The binder covers a surface of Staphylococcus aureus peptide methionine sulfoxide reductase MsrB that runs from a helical stretch near the N-terminus across loops rich in proline and aromatic residues. It is a 65-residue minibinder that lays two helices against this patch. All structures and binding effects described here are computed predictions, not measurements.

Target sequence: MLKKDKSELTDIEYIVTQENGTEPPFMNEYWNHFAKGIYVDKISGKPLFTSEEKFHSECGWPSFSKALDDDEIIELVDKSFGMVRTEVRSEESNSHLGHVFNDGPKESGGLRYCINSAAIQFIPYEKLEELGYGDLISHFDK

Starting binder: SKEELIRRLRRLKEIYEAIQLELVGAAKEARREGDEELASLVQETIKRVGKIYISVIPALAAALR

Structure prediction before any mutation:
């Protein structure tokens, strides 16, 4: 069970998930992390992304080519900073996750989910069954 | 007032994030132009700005929670 109460969030987790903040690029836990496993919502524990869709980008935050389940992702227009971007939030926890862009790998559908590390929690492949995510082991089968 | 303090702190958070976005964009563009020296200088600036922002996070969280 990886569910958290809002009172249990660290300061950066609170600023990101509850106040729509963005972590510093290249100074966050998962920007250069590529171990096999899944990334769950920090608050609800719901699976959001996997290592299979994670890729290197130049932006300094974790990047994924698609979500595990589109129903778990809410997309909203974000006009902050004089830009038009698409914010992504978790459906279950309503946490701010980051943004989705159309500049991702074309062979993977062209999308780049640019996600704050503080909004997600990595679970190694070897721990999936132990932590209650055993149904996702087959996601990694060829 | 407390309302004005919260407004200023939220604005400060937005300004730091805007600086970060511009710096990442500038580093990317310097690499596209083949200017490795400039890209390296911008990358160092990204790190310095990030350290400052991280140091302010506890105060922002305390005020905004």
């Amino acid at each position: 069970m990886l569910k958290k109460d809002k009172s249990e969030l660290t300061d950066i987790e609170y600023i990101v998930t509850q106040e729509n903040g963005t972590e510093p690029p290249f100074m966050n836990e998962y920007w250069n992390h590529f171990a096999k496993g899944i990334y769950v919502d920090k608050i609800s524990g719901k699976p959001l992304f996997t290592s299979e869709e994670k890729f290197h980008s130049e932006c300094g935050w974790p990047s994924f080519s698609k979500a595990l389940d589109d129903d778990e992702i809410i997309e909203l227009v974000d006009k902050s900073f004089g830009m038009v971007r698409t914010e992504v939030r978790s459906e279950e926890s309503n946490s701010h996750l980051g943004h989705v862009f159309n500049d991702g790998p074309k062979e993977s559908g062209g999308l780049r989910y640019c996600i704050n590390s503080a909004a997600i929690q990595f679970i190694p492949y070897e721990k999936l069954e132990e932590l209650g995510y055993g149904d996702l082991i087959s996601h990694f089968d060829k | 007032s407390k309302e004005e303090l919260i407004r200023r702190l939220r604005r400060l958070k937005e300004i730091y994030e805007a600086i970060q976005l511009e710096l990442v964009g500038a580093a990317k563009e310097a690499r596209r132009e083949g200017d490795e020296e400039l890209a390296s200088l911008v990358q160092e600036t990204i790190k310095r700005v990030g350290k400052i922002y991280i140091s302010v996070i506890p105060a922002l969280a305390a005020a905004l929670r």

Each trial edits the current lead, initially the starting binder, and is compared with it.

## Trial 1: Q43E

Binder Q43, in helix 2, only grazes target F26. In the Q43E variant, predicted recognition of the target is poorer than in the current lead, so the edit is dropped. E43 has no lasting target contact, and the salt bridge from binder R31 to target E58 disappears. A charged carboxylate probably suits the aromatic F26 less well than a neutral side chain does.

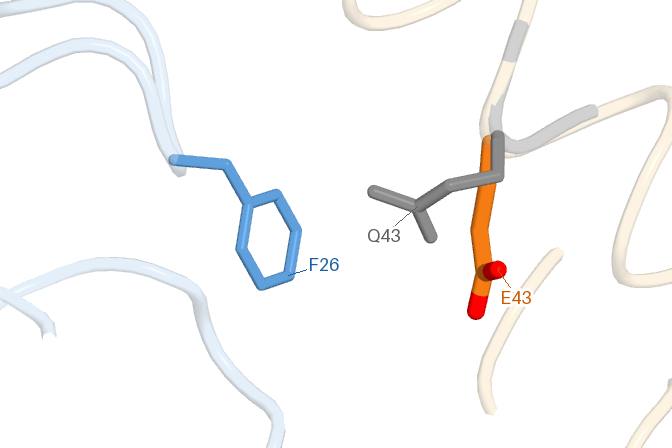
Q43E beside target F26, with the old side chain gray, the new one orange and target residues blue. Here and below, any dashes link polar atoms that lie close in one sampled model; some don't hold up in repeat predictions, and the text doesn't count them.

## Trial 2: K13R

Binder K13, in helix 1, hydrogen-bonds to the backbone of target E19. The K13R variant will presumably bind on par with the current lead, which stays. Arginine keeps that bond and also rests against target G21, so the two positive side chains seem to do much the same job.

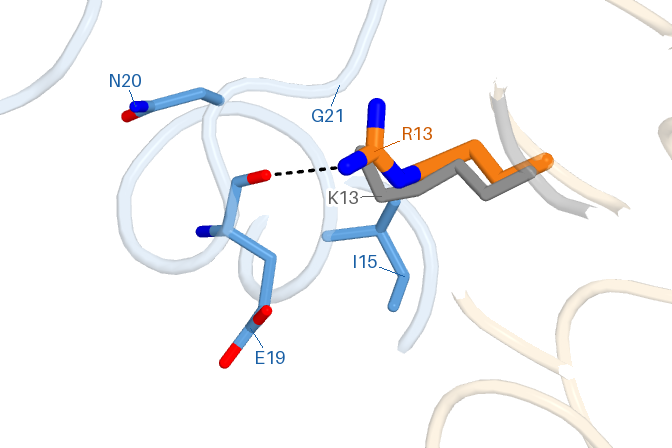
K13R with target I15, E19, N20 and G21.

## Trial 3: K51E

Binder K51, in helix 2, lies against target M27. With K51E, the binder ends up binding about as well as before in the prediction, and the edit is not kept. Glutamate also lies against M27, which suggests that charge matters little to this contact.

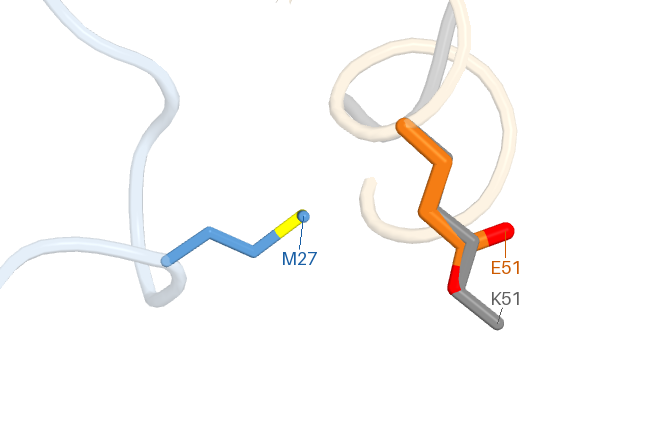
K51E beside target M27.

## Trial 4: K13R+A27Y

Both edits sit in helix 1, where binder K13 bonds to the target E19 backbone and binder A27 has no stable target partner. With K13R+A27Y, computed affinity holds steady and the current lead remains. R13 again adds target G21, while Y27 merely brushes target F26 and E58. The ring apparently sits too far out to bury much surface.

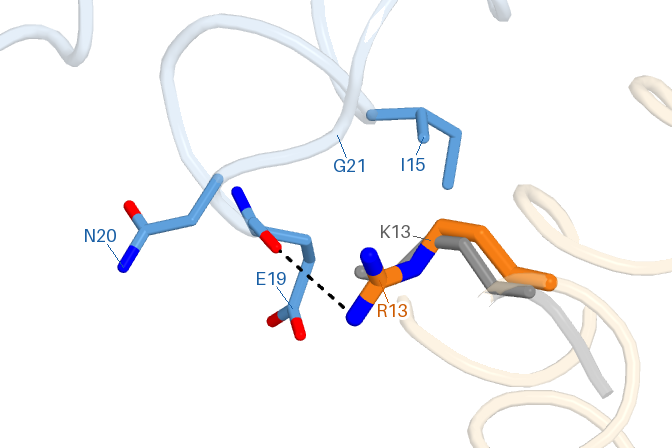
K13R among target I15, E19, N20 and G21.

## Trial 5: K13R+E17Q+R31E+K47N

Besides K13 at target E19, this trial changes binder E17, which touches target G21, T22 and F81 and bonds to the T22 backbone. Binder R31 forms a salt bridge with target E58, and binder K47, in helix 2, skims target M27. In this variant, modelled recognition equals that of the current lead, and nothing carries forward.

Q17 preserves the glutamate's contacts, R13 adds G21, and N47 still skims M27. E31 puts a negative charge near target E58. The original salt bridge may be dispensable, though the other edits could mask a cost.

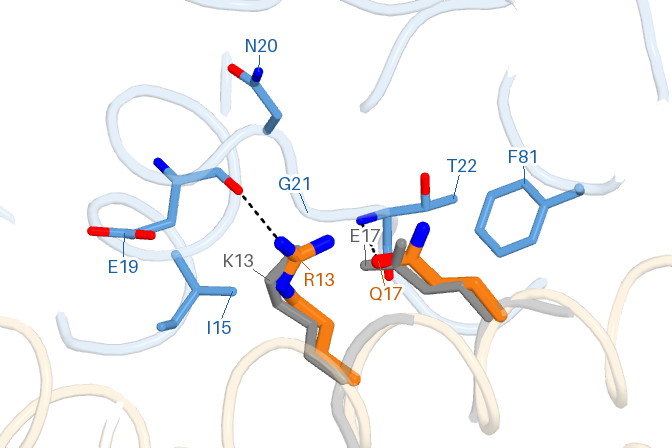
E17Q and K13R with target I15, E19, N20, G21, T22 and F81.

## Trial 6: Q20M+V24F

In helix 1, binder Q20 rests on target P25, and binder V24 nestles against target P25, C59 and W61. The Q20M+V24F variant is expected to bind more weakly than the current lead and is set aside. Both positions keep their partners and F24 reaches target F26, but binder R31 loses its salt bridge. Phenylalanine may be too bulky here, although its effect cannot be separated from methionine's.

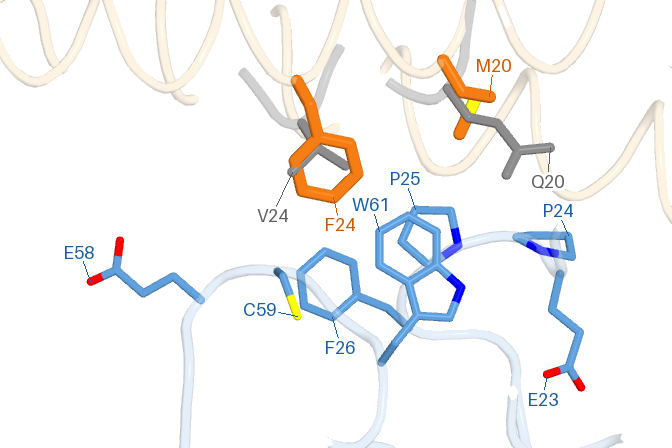
V24F and Q20M with target E23, P24, P25, F26, E58, C59 and W61.

## Trial 7: Q20D+L21R+L41A+I54K

Binder Q20 and L21, in helix 1, touch target P25 and F81 respectively. In helix 2, binder I54 touches target P24, while binder L41 makes no steady contact. With all four edits, the binder ends up with far worse predicted binding, and the current lead stands.

The variant cannot be placed reliably on the target, so its contacts are unknown. Putting charges at nonpolar contact positions is a plausible cause, and L41A might also loosen the binder's own fold.

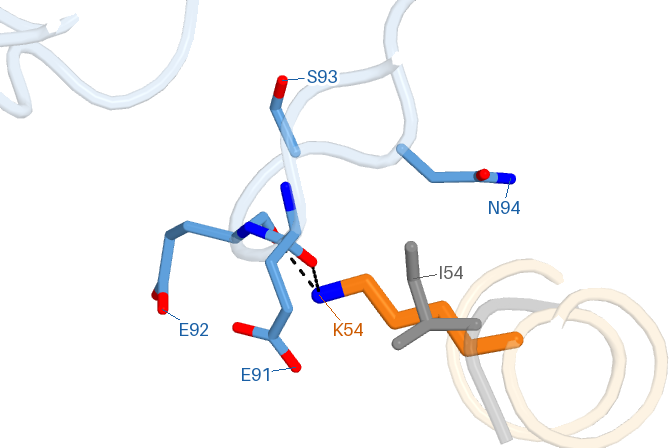
I54K, with the old binder laid onto the new pose and target E91, E92, S93 and N94 drawn.

## Trial 8: K28Q+Y53H

Binder K28, in helix 1, lightly touches target E58, and binder Y53, in helix 2, leans on target P24. Through K28Q+Y53H, predicted affinity rises slightly, and this variant becomes the current lead. H53 keeps P24 and adds a hydrogen bond to the target T22 backbone, while Q28 grazes target E58 and C59. Binder I46 also settles onto target F26. These gains may just outweigh backbone bonds lost by binder K13 and R65, but neither edit can be credited alone.

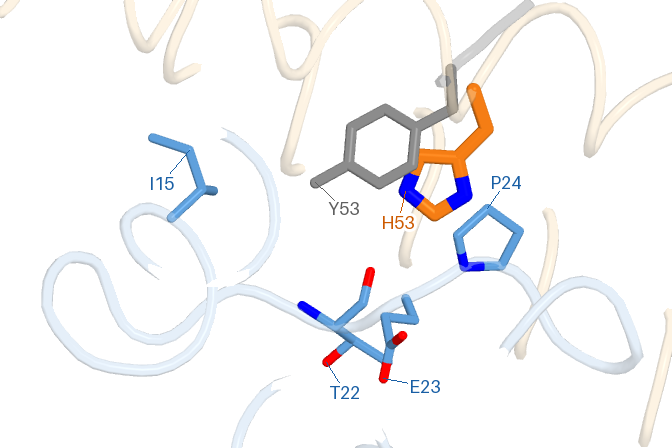
Y53H with target I15, T22, E23 and P24.

## Trial 9: E17Q+L21V+K51Y+I57V

Binder E17 meets target G21, T22 and F81, sharing F81 with binder L21. In helix 2, binder K51 now only brushes target M27, and binder I57 covers target D11, I12 and I15. In this variant, computed recognition is far poorer than in the current lead, and the edits are discarded.

Q17 and V57 keep their partners and Y51 lies on M27, but V21 trades F81 for target M83. Binder E14, V24 and A61 also lose contacts. The shorter valines may loosen the fit, though the tyrosine could also contribute.

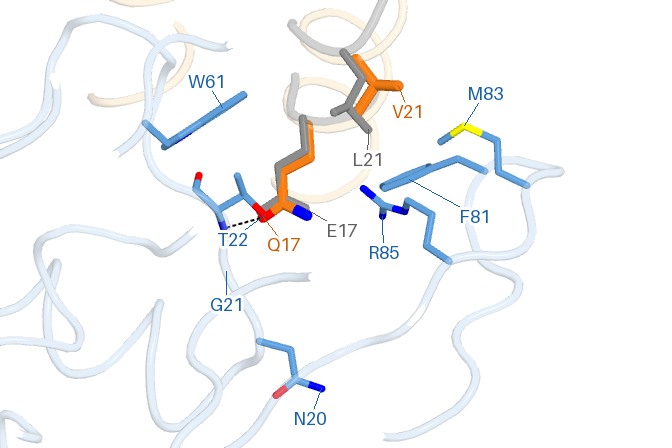
E17Q and L21V with target N20, G21, T22, W61, F81, M83 and R85.

## Trial 10: Q20S+L38V+K51E+H53Q

Binder Q20 touches target P25, binder K51 skims target M27, and binder H53 engages target T22 and P24. Binder L38, in helix 2, has no regular target partner. The variant will presumably bind on par with the current lead and is not adopted. Each new residue mirrors the old one's contacts, including Q53's bond to the T22 backbone, which probably explains the tie.

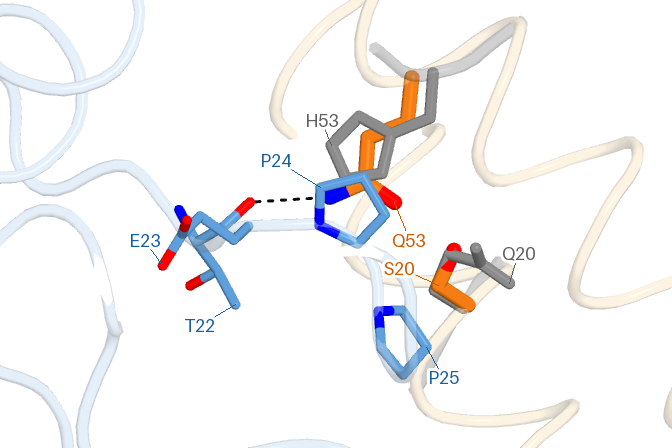
H53Q and Q20S with target T22, E23, P24 and P25.

## Trial 11: I46D+K51Y

In helix 2, binder I46 sits against target F26, and binder K51 grazes target M27. With I46D+K51Y, the binder is predicted to bind far worse, so the current lead stays. D46 hardly reaches target P25 and F26, binder Q43 loses F26 too, and Y51 rests on M27. Replacing nonpolar cover on F26 with a charge is a likely cost. However, K51Y also accompanied the large drop in trial 9 and may share the blame.

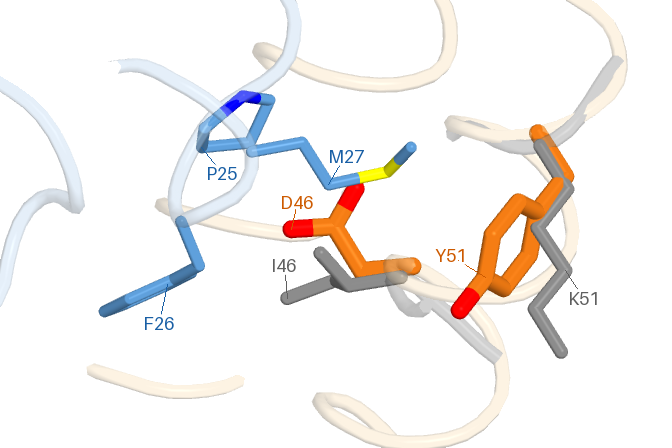
I46D and K51Y with target P25, F26 and M27.

## Trial 12: Q20D

Binder Q20, against target P25, now changes alone. Through Q20D, modelled affinity rises slightly, and the edit joins the current lead. D20 touches the same proline, so the contacts do not explain the gain. The result does suggest that Q20D was not the main problem in trial 7.

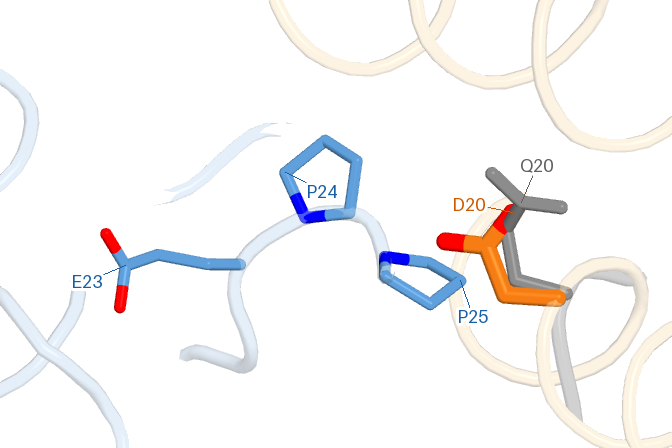
Q20D with target E23, P24 and P25.

## Trial 13: D20Q+A62K

Binder D20 rests on target P25, while binder A62, late in helix 2, has no consistent target contact. In the D20Q+A62K variant, predicted recognition is about equal to that of the current lead, which is retained. Q20 still touches P25, and K62 finds no partner. Any preference for aspartate at position 20 therefore looks small.

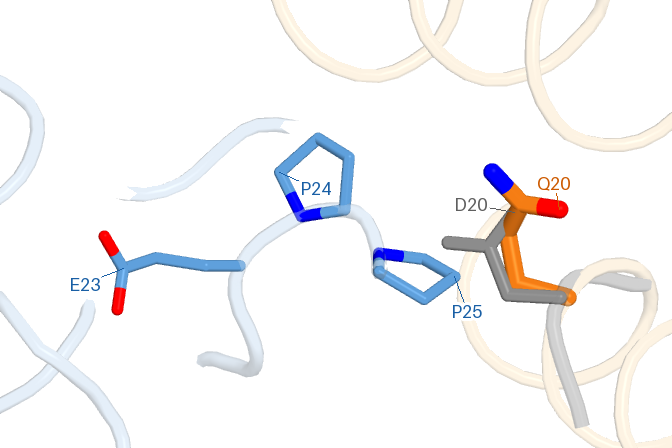
D20Q with target E23, P24 and P25.

## Trial 14: K13R+Q43M+P58K+A62K

In the current lead, binder K13 touches target I15 and binder Q43 touches target F26. Further along helix 2, binder P58 brushes target D11, and binder A62 has no partner. This variant is expected to bind more strongly than the current lead and replaces it.

R13 lies on target G21, M43 on F26 and K58 on D11, while K62 stays free. Methionine plausibly suits the aromatic ring, and lysine at 58 removes a helix-disrupting proline while bringing positive charge near an aspartate. K13R and A62K appeared in earlier ties, which points toward the other two edits without isolating either.

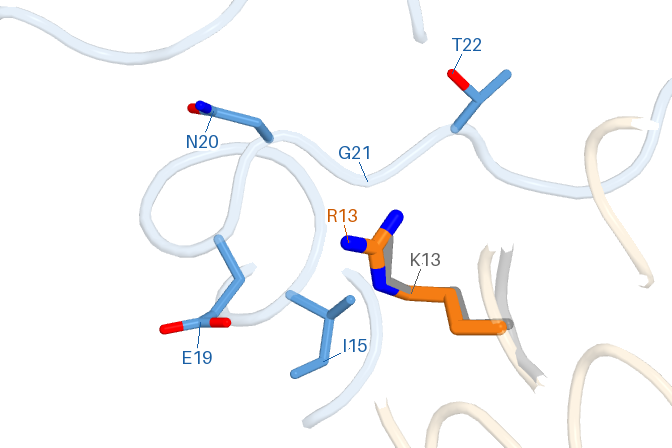
K13R with target I15, E19, N20, G21 and T22.

## What the predictions favor

The best design carries K13R+Q20D+K28Q+Q43M+Y53H+P58K+A62K and is predicted to bind far better than the starting binder, with a confidently modelled interface.

Final binder: SKEELIRRLRRLREIYEAIDLELVGAAQEARREGDEELASLVMETIKRVGKIHISVIKALAKALR

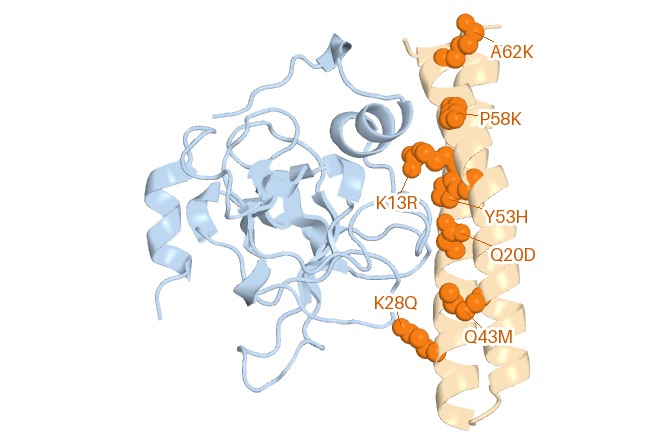
The whole final complex, with the target pale blue, the binder pale orange and side chains that differ from the start as orange spheres.

The predictions favor nonpolar side chains over the target's rings and aliphatic patches. Binder V24 meets target P25, C59 and W61; binder M43 and I46 cover target F26; and binder I54, I57, L60 and A61 span target P24, I12 and I15.

Polar residues complete the fit. Glutamate or glutamine at binder position 17 bonds to the target T22 backbone. Histidine or glutamine at 53 rests on target P24, although its own bond to T22 is absent from the final model. Binder Q28 bonds to the target E58 backbone, and positive residues face target acids, with binder R10 at E19 and binder K58 and R65 at D11. Binder position 13 accepts lysine or arginine, and position 20 leans slightly toward aspartate.

The predictions argue against acidic residues beside target F26, most directly at binder position 43 and probably at 46. On evidence from combined edits only, they also disfavor a bulky ring at 24, a charge at 54, tyrosine at 51, and shortening or charging L21, even though that leucine is not among the final model's contacts.